Sequence variants of a minibinder against a Corynebacterium UPF0102 protein

A phenylalanine on a loop, beside a beta strand, was the most distinctive residue of this site. It belonged to our target, the UPF0102 protein HMPREF1290_01453 from Corynebacterium, and facing it was an 86-residue minibinder. None of these binders was made or tested; structures and binding effects alike were computed.

The target sequence was: MPTHARQLGQRGESIAQDFYRNRGYEVIARNVYYRGGEIDLIVRPGDGPPGSIVFVEVKTRTSRAFGGAEAVTTKKLHRMRHAASRWLSEQQHCDGAAFLGQIRFDVIVVSADTDPSKGVAVEVFEGVERGAC

The starting binder was: SLLEEELQSVLPMPPENEALAEELLKKFKEKNPDKEMAIGRGIDGSGEEAAAIVILDKKTGRYRAIVFYGSDEAFAEYLRRVIKSL

Backbone model:
Amino acid sequence: MPTHARQLGQRGESIAQDFYRNRGYEVIARNVYYRGGEIDLIVRPGDGPPGSIVFVEVKTRTSRAFGGAEAVTTKKLHRMRHAASRWLSEQQHCDGAAFLGQIRFDVIVVSADTDPSKGVAVEVFEGVERGAC
Amino acid sequence: SLLEEELQSVLPMPPENEALAEELLKKFKEKNPDKEMAIGRGIDGSGEEAAAIVILDKKTGRYRAIVFYGSDEAFAEYLRRVIKSL
């Protein structure tokens, strides 16, 4: 059976996917891993320029902090950019067309207590590539 | 308002939650005069009841949101913790 920490992480990833789906995004990939980088979630807006892609880091916490430090370090953002570059290259070979839309990197933080009566907070930080210091 | 990005409709909150929200808004503004915050309860894009805290940095245009799913009592406790962390 998975541990409590692993169960919370799996719940957090499901919540994050639902969060984006409820906002009209399509989940197009999950848990993408390369040497030197990884992406937890890749989503596409349902409306907007064709080929727009959002690369998402999903964080799960058992406590919530408001006004805390940025959730993405420079090193983590570098790893996300590396993985995104590799993923985009693979999609161009498969699709035969270049992506024409915009690329964005998001962090989504899902905060849930082990006591479900405490509720769930979902915090989104859009476009962290410009404020990841 | 800022809440329209997160809440399709706005509903009233219980008096305790209204008071906590007002306290948070006041303390946040004192520490962050260049930012705008809105707090509310309502219905999200999927039709679920939710509460939201939205922050807009007026200088940069950057947007940050927290969407909370839980009872009014759970949200009150959440607000108290946020206030304490300021």
């Amino acid at each position: 059976m998975p541990t409590h920490a692993r169960q919370l992480g799996q719940r957090g990833e499901s919540i994050a996917q639902d969060f984006y789906r409820n906002r009209g995004y399509e989940v197009i990939a999950r848990n993408v891993y390369y040497r030197g980088g990884e992406i937890d979630l890749i989503v596409r807006p349902g409306d907007g320029p064709p080929g727009s892609i959002v690369f998402v880091e999903v964080k799960t916490r058992t406590s919530r902090a408001f006004g805390g430090a940025e959730a993405v370090t420079t090193k983590k953002l570098h790893r996300m950019r590396h993985a995104a570059s590799r993923w985009l290259s693979e999609q161009q070979h498969c699709d035969g067309a270049a992506f024409l839309g915009q690329i964005r990197f998001d962090v989504i933080v899902v905060s849930a207590d082990t006591d479900p009566s405490k509720g769930v907070a979902v915090e989104v930080f859009e476009g962290v590539e410009r404020g990841a210091c | 308002s800022l809440l329209e990005e997160e809440l399709q409709s706005v509903l009233p909150m219980p008096p305790e939650n209204e008071a906590l929200a007002e306290e948070l808004l006041k303390k946040f503004k004192e520490k962050n005069p260049d930012k705008e915050m809105a707090i509310g309860r309502g219905i999200d894009g999927s039709g679920e009841e939710a509460a939201a805290i939205v922050i807009l940095d007026k200088k940069t245009g950057r947007y940050r949101a927290i969407v909370f799913y839980g009872s009014d009592e759970a949200f009150a406790e959440y607000l108290r913790r946020v206030i304490k962390s300021l």

That loop residue, target Phe66, was surrounded by binder Phe28, Met37, Ile55, Ile66 and Val82. The binder's fourth strand paired with the target's strand, through backbone hydrogen bonds from Ala65, Val67 and Tyr69 to target Val124, Val122 and Val120. Binder Glu6, Arg64 and Glu77 formed salt bridges with target Arg23, Glu123 and Lys118. Each variant was built on, and compared with, the best design so far, which I'll call the reference.

Grafting S46N+A65V+V67L onto the starting design left its predicted grip about the same. Binder loop position 46 still lay against target Asn22, strand positions 65 and 67 kept their backbone bonds, and Leu67 met target Phe19 as valine had. Larger side chains preserved the same contacts, and the reference stayed.

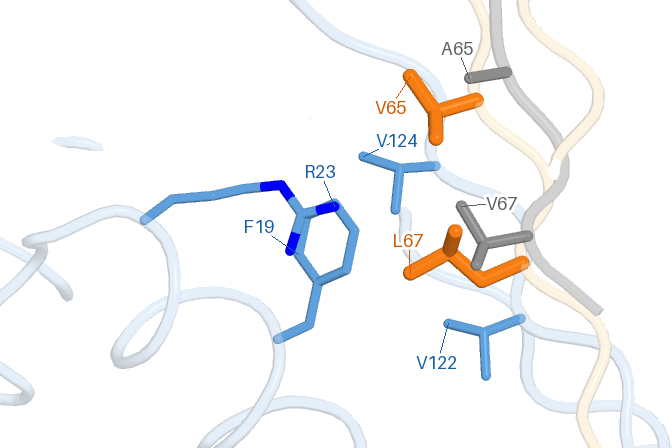
V67L and A65V near target Phe19, Val122 and Val124, with old side chains gray, new ones orange and target residues blue. In every panel, a dashed line is a polar contact in that particular model; the discussion ignores those that don't recur across predictions.

F68I+R81P yielded a binder predicted to hold about as firmly, and it was not kept. Binder Phe68 had covered target Gly119, Val120 and Ala121, whereas isoleucine only grazed the latter two. In the second helix, Pro81 gave up arginine's contact with the target's Arg64. New backbone bonds, from binder Gly61 and Tyr63 to target Arg130 and Glu126, may have compensated.

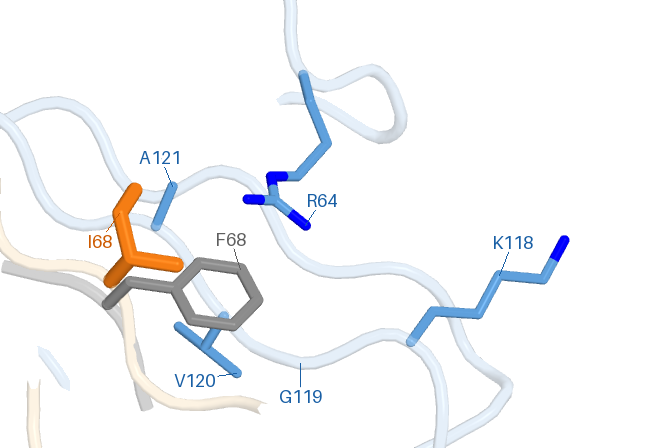
F68I beside target Gly119, Val120 and Ala121.

For E6D+V82I, the computed verdict on binding was steady, and the reference stood. The shorter Asp6 still formed the binder's salt bridge to target Arg23, and Ile82 rested on target Phe66 as valine had. Both substitutions conserved the local chemistry.

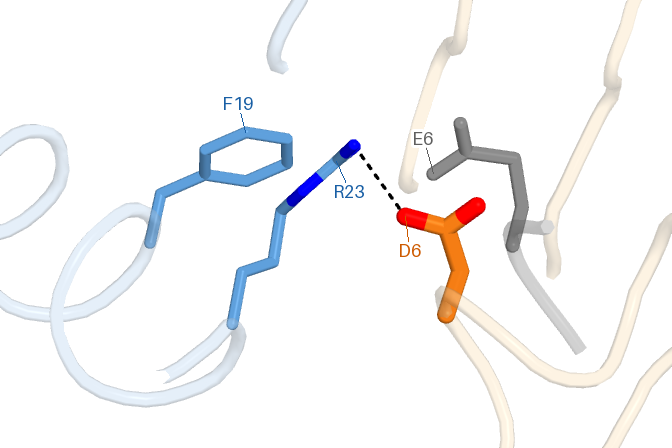
E6D beside target Phe19 and Arg23.

E5W+Y78Q, placed in the reference, shifted predicted binding unfavorably. Binder position 5 only brushed target Arg23 with either side chain. In the second helix, Tyr78 had leaned on target Ala121, and glutamine lost that contact. Giving up an aromatic surface was a plausible cost, though the substitutions were not separated.

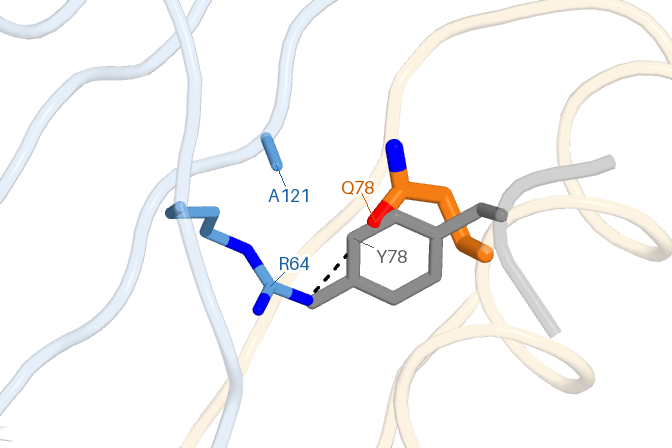
Y78Q with target Arg64 and Ala121.

Per the model, binding moved downward after R64E+F68Y. Binder Tyr68 kept phenylalanine's contacts, and Glu64 still touched target Phe125, but the salt bridge to target Glu123 was gone. Putting an acid near another acid seemed the likelier problem.

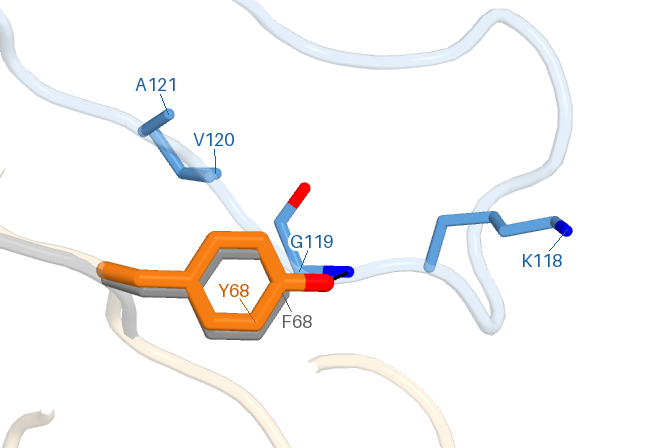
F68Y alongside target Lys118 through Ala121.

Introducing Y63R+V67L improved the predicted grip, and this variant became the reference. The contacts did not explain why. Neither tyrosine nor arginine at binder position 63 engaged the target consistently. Leu67 kept its backbone bond to target Val122 but lost contact with Phe19, and binder Glu6 lost its salt bridge.

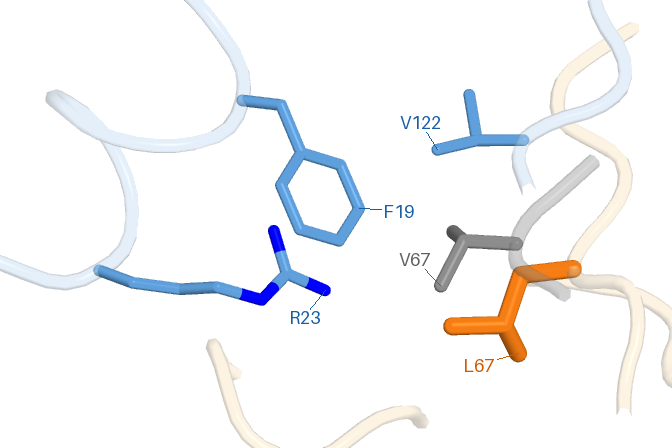
V67L with target Phe19, Arg23 and Val122.

M37V+A74R gave a binder expected to hold far less firmly. On its second strand, valine no longer reached target Phe66 as methionine had. In its second helix, Arg74 kept alanine's contact with target Lys118 and bonded to the backbone of Ser117, but binder Glu77 lost its bridge to that lysine. Lost nonpolar contact and added positive charge beside a lysine could both have contributed.

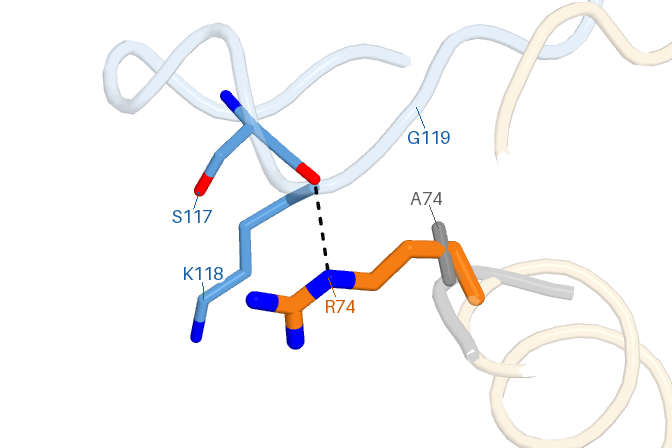
A74R near target Ser117, Lys118 and Gly119.

The modelled verdict on E48N+A50G+F68P was much worse binding. On the binder's third strand, Asn48 dropped glutamate's hydrogen bond to target Asn22, while position 50 stayed out of contact. Pro68 merely skimmed the stretch phenylalanine had covered, and the binder shifted, losing contacts with target Phe66 and Lys118 while gaining polar ones elsewhere. Glycine and proline generally suit strands poorly, which may have mattered.

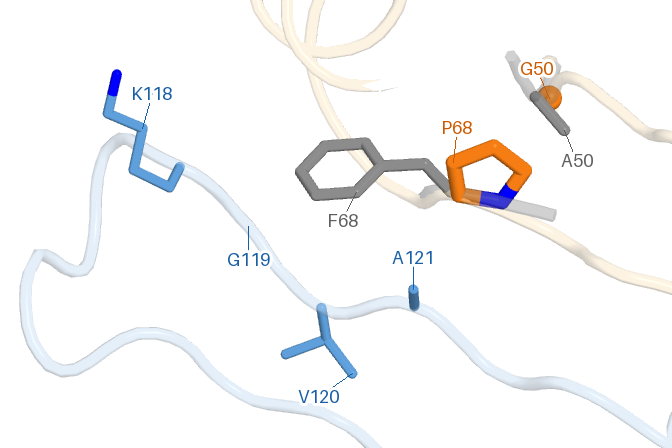
F68P and A50G with target Lys118 through Ala121.

Placing S46W+R64Y in the reference shifted predicted binding sharply for the worse. Binder Trp46 met target Asn22 as serine had. Tyr64 lay against target Phe125 and removed a positive charge near the target's own Arg64, but forfeited the bridge to Glu123. Binder Glu77 also lost its bridge, although Glu6 regained one. Aromatic contact was apparently a poor exchange for the charge pair.

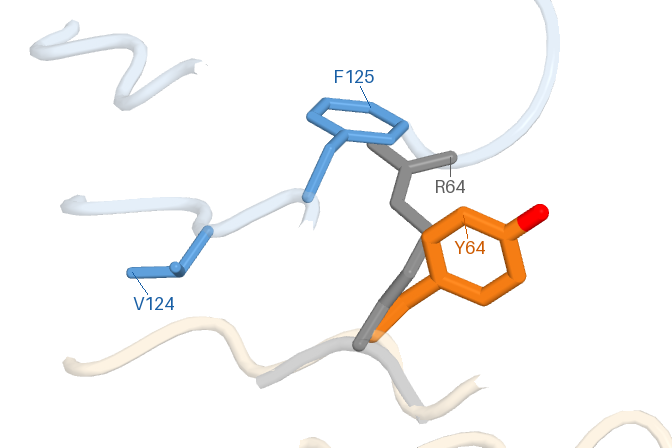
R64Y near target Val124 and Phe125, with the old binder overlaid on the new pose.

Computed binding fell steeply after F68T+V82T. Binder Thr68 touched target Ala121 but no longer Gly119 or Val120, and Thr82 kept valine's contact with target Phe66. Small polar side chains probably served these nonpolar surfaces poorly, despite gains elsewhere, including a backbone bond from binder Ala65 to target Val124.

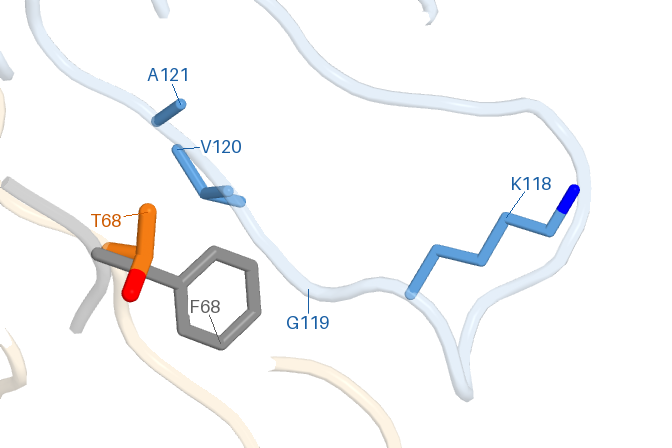
F68T beside target Gly119, Val120 and Ala121.

Grafting I53T+A65I+V82R onto the reference strengthened its predicted grip, and all three were carried forward. Where binder Ala65 had made only glancing contact, isoleucine reached target Phe19 and Glu126 and made the backbone bond to Val124. The binder settled differently, with Arg62 engaging target Gly127 and Glu6 bridging to target Arg23 again. Meanwhile, positions 53 and 82 let go of target Phe66, as did binder Met37, Ile55 and Ile66. A better seated strand may have outweighed those losses, but no single substitution could take the credit.

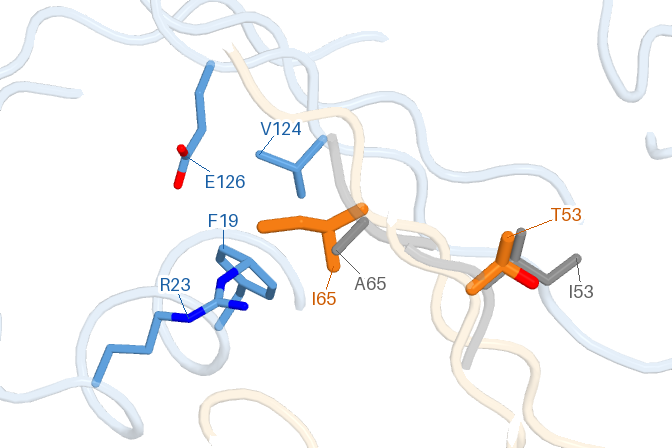
A65I and I53T with target Phe19, Val124 and Glu126, the old binder overlaid on the new pose.

R63N+F68H yielded a binder predicted to grip less firmly than this new reference. By now, binder Arg63 had both a backbone bond and a salt bridge to target Glu126; asparagine kept backbone bonding without the charge pair. His68 left the target's Gly119 to Ala121 stretch for Phe66. Either loss could have been responsible.

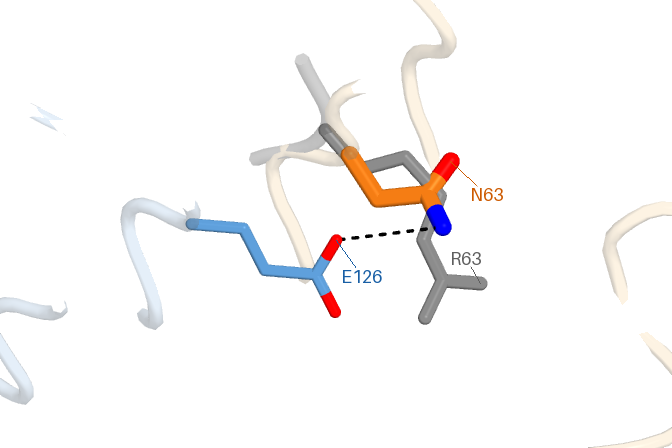
R63N beside target Glu126.

For R62H+L67Q, the predicted verdict was roughly steady binding, so the reference remained. Binder His62 touched target Glu126 and Gly127, lacking arginine's hydrogen bond to Gly127 and its contact with Arg130. Gln67 lost target Phe19 but held the backbone bond to Val122. These two side chains seemed to allow some latitude.

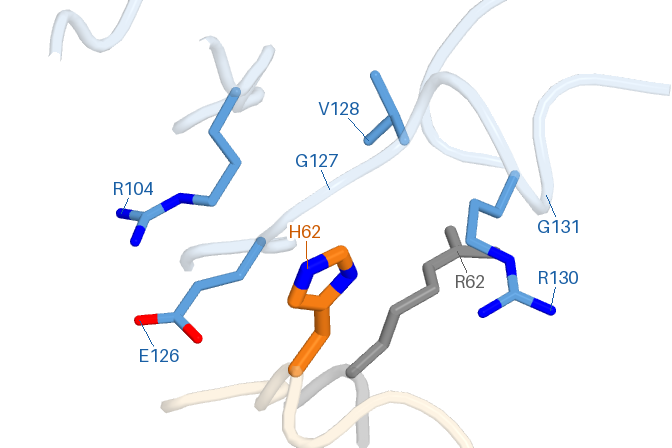
R62H among target Glu126, Gly127, Val128 and Arg130.

R62I+I65R, once in the reference, moved modelled binding unfavorably. Binder Ile62 lost arginine's hold on target Gly127 and Arg130, while Arg65 lost both target Phe19 and the backbone bond to Val124. The binder shifted, and its Arg63 lost backbone pairing with target Glu126. A charged side chain probably fitted poorly where isoleucine had met an aromatic ring.

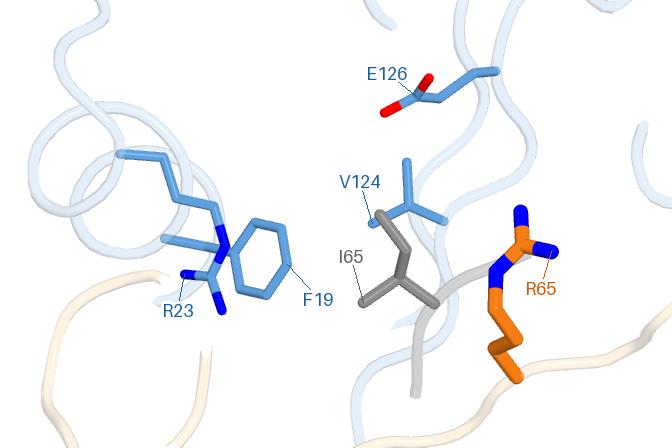
I65R with target Phe19, Arg23, Val124 and Glu126.

According to the model, binding declined after R62K+S71T+A74M. Binder Lys62 kept the hydrogen bond to target Gly127 but lost Arg130. Loop residue Thr71 lost serine's faint touch on target Ser117, and Met74 met target Lys118 as alanine had. Such small differences did not clearly explain the decline.

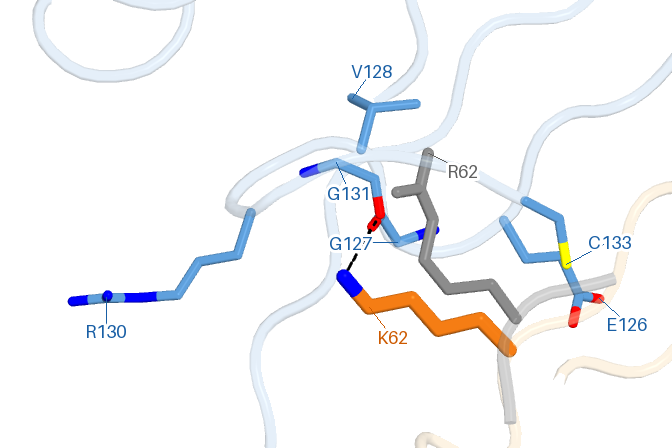
R62K near target Glu126, Gly127 and Arg130.

Adding E6Y+R64V+I65M greatly loosened the predicted grip. Binder Tyr6 still touched target Arg23, and Val64 target Phe125, but both positions lost their salt bridges, as did the unchanged Arg63. Met65 retained target Phe19 and the backbone bond to Val124. With so much packing preserved, the missing charge pairs were the likelier cause.

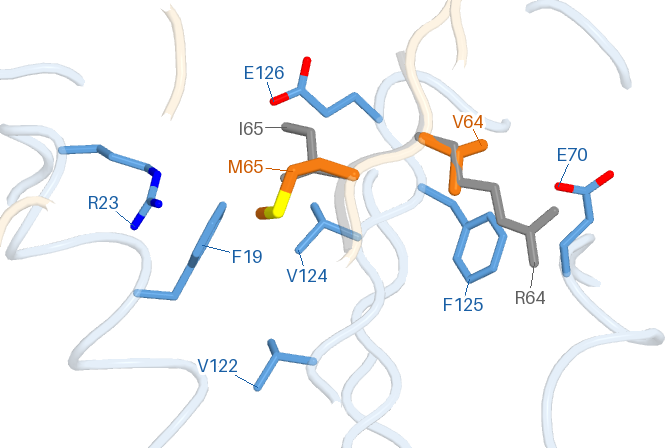
I65M and R64V with target Phe19, Val124, Phe125 and Glu126.

R64L+I65H+L67V produced a binder expected to grip far less firmly. Its Leu64 lay along target Glu123 to Phe125 without a salt bridge. His65 exchanged target Phe19 for Arg23 and hydrogen-bonded to Glu126, which lost its bridge to binder Arg63. Val67 kept leucine's contacts. The new hydrogen bond apparently could not repay the lost ionic and nonpolar contacts.

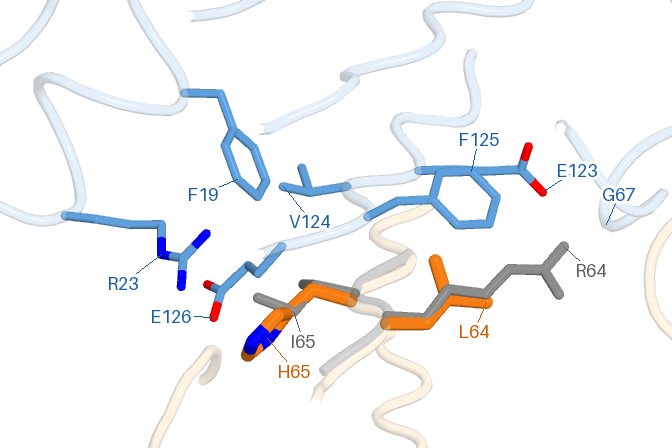
I65H and R64L with target Phe19, Arg23, Glu123 and Glu126.

The computed verdict on R63A+R64P+I66M was far worse binding. Binder Ala63 lost target Glu126 entirely, and Pro64 lost target Glu123 and Phe125. Met66 kept isoleucine's contact with target Glu123 and added Ala121. Besides the loss of two salt bridges, proline may have distorted the pairing strand.

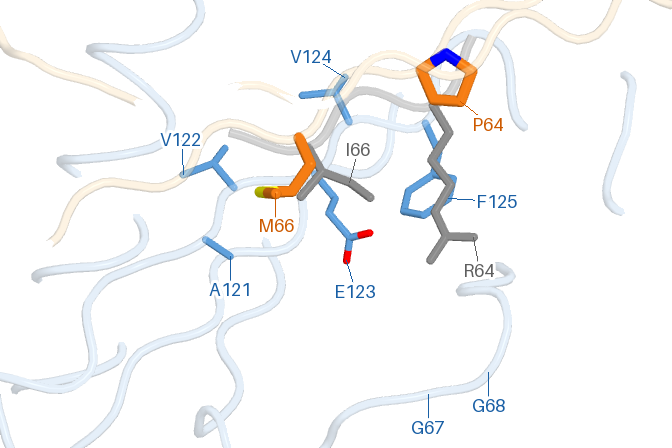
R64P and I66M along target Ala121 through Phe125.

F68Y+Y69S+A74L, placed in the reference, shifted predicted binding for the worse. Binder Tyr68 touched target Phe66 and Ala121 but left Gly119 and Val120. Ser69 kept the backbone bond to target Val120 and added a side-chain hydrogen bond there, yet lost tyrosine's contact with Val122. Leu74 still met target Lys118. Thinner coverage of this end of the strand was a possible cause.

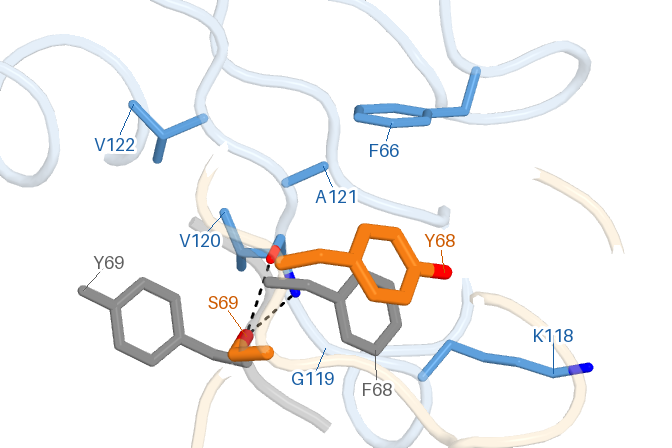
F68Y and Y69S with target Phe66 and Gly119 through Val122.

The best design overall therefore carried I53T+Y63R+A65I+V67L+V82R. It was predicted to bind far better than the start, with a confidently modelled interface.

Its sequence was: SLLEEELQSVLPMPPENEALAEELLKKFKEKNPDKEMAIGRGIDGSGEEAAATVILDKKTGRRRIILFYGSDEAFAEYLRRRIKSL

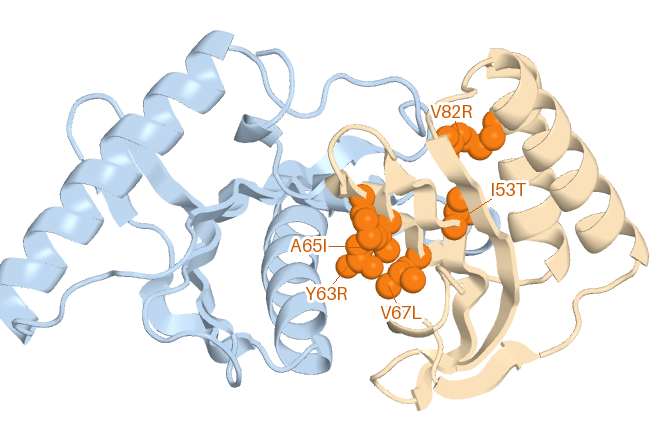
The whole final complex, with the target pale blue, the binder pale orange and side chains that differ from the start as orange spheres.

So what did this target want? The predictions favored a binder strand, positions 62 to 69, with backbone bonds from 63, 65, 67 and 69 to target Glu126, Val124, Val122 and Val120. They favored arginines at 63 and 64 opposite target Glu126 and Glu123, nonpolar isoleucine at 65 against target Phe19, and phenylalanine at 68 with tyrosine at 69 over target Gly119 to Val122. Around that strand, the best binder kept an acid at 6 for target Arg23, a small alanine at 74 beside target Lys118, and Tyr78 against target Phe66, which did not need to stay enclosed.

Because substitutions came in groups, these preferences were inferences. Binder positions 62 and 67 allowed some variation, and isoleucine at 68 was tolerated in one combination. The predictions argued against replacing binder Arg64, enlarging Ala74, putting polar or charged side chains at 65 or 68, and placing proline in the pairing strand.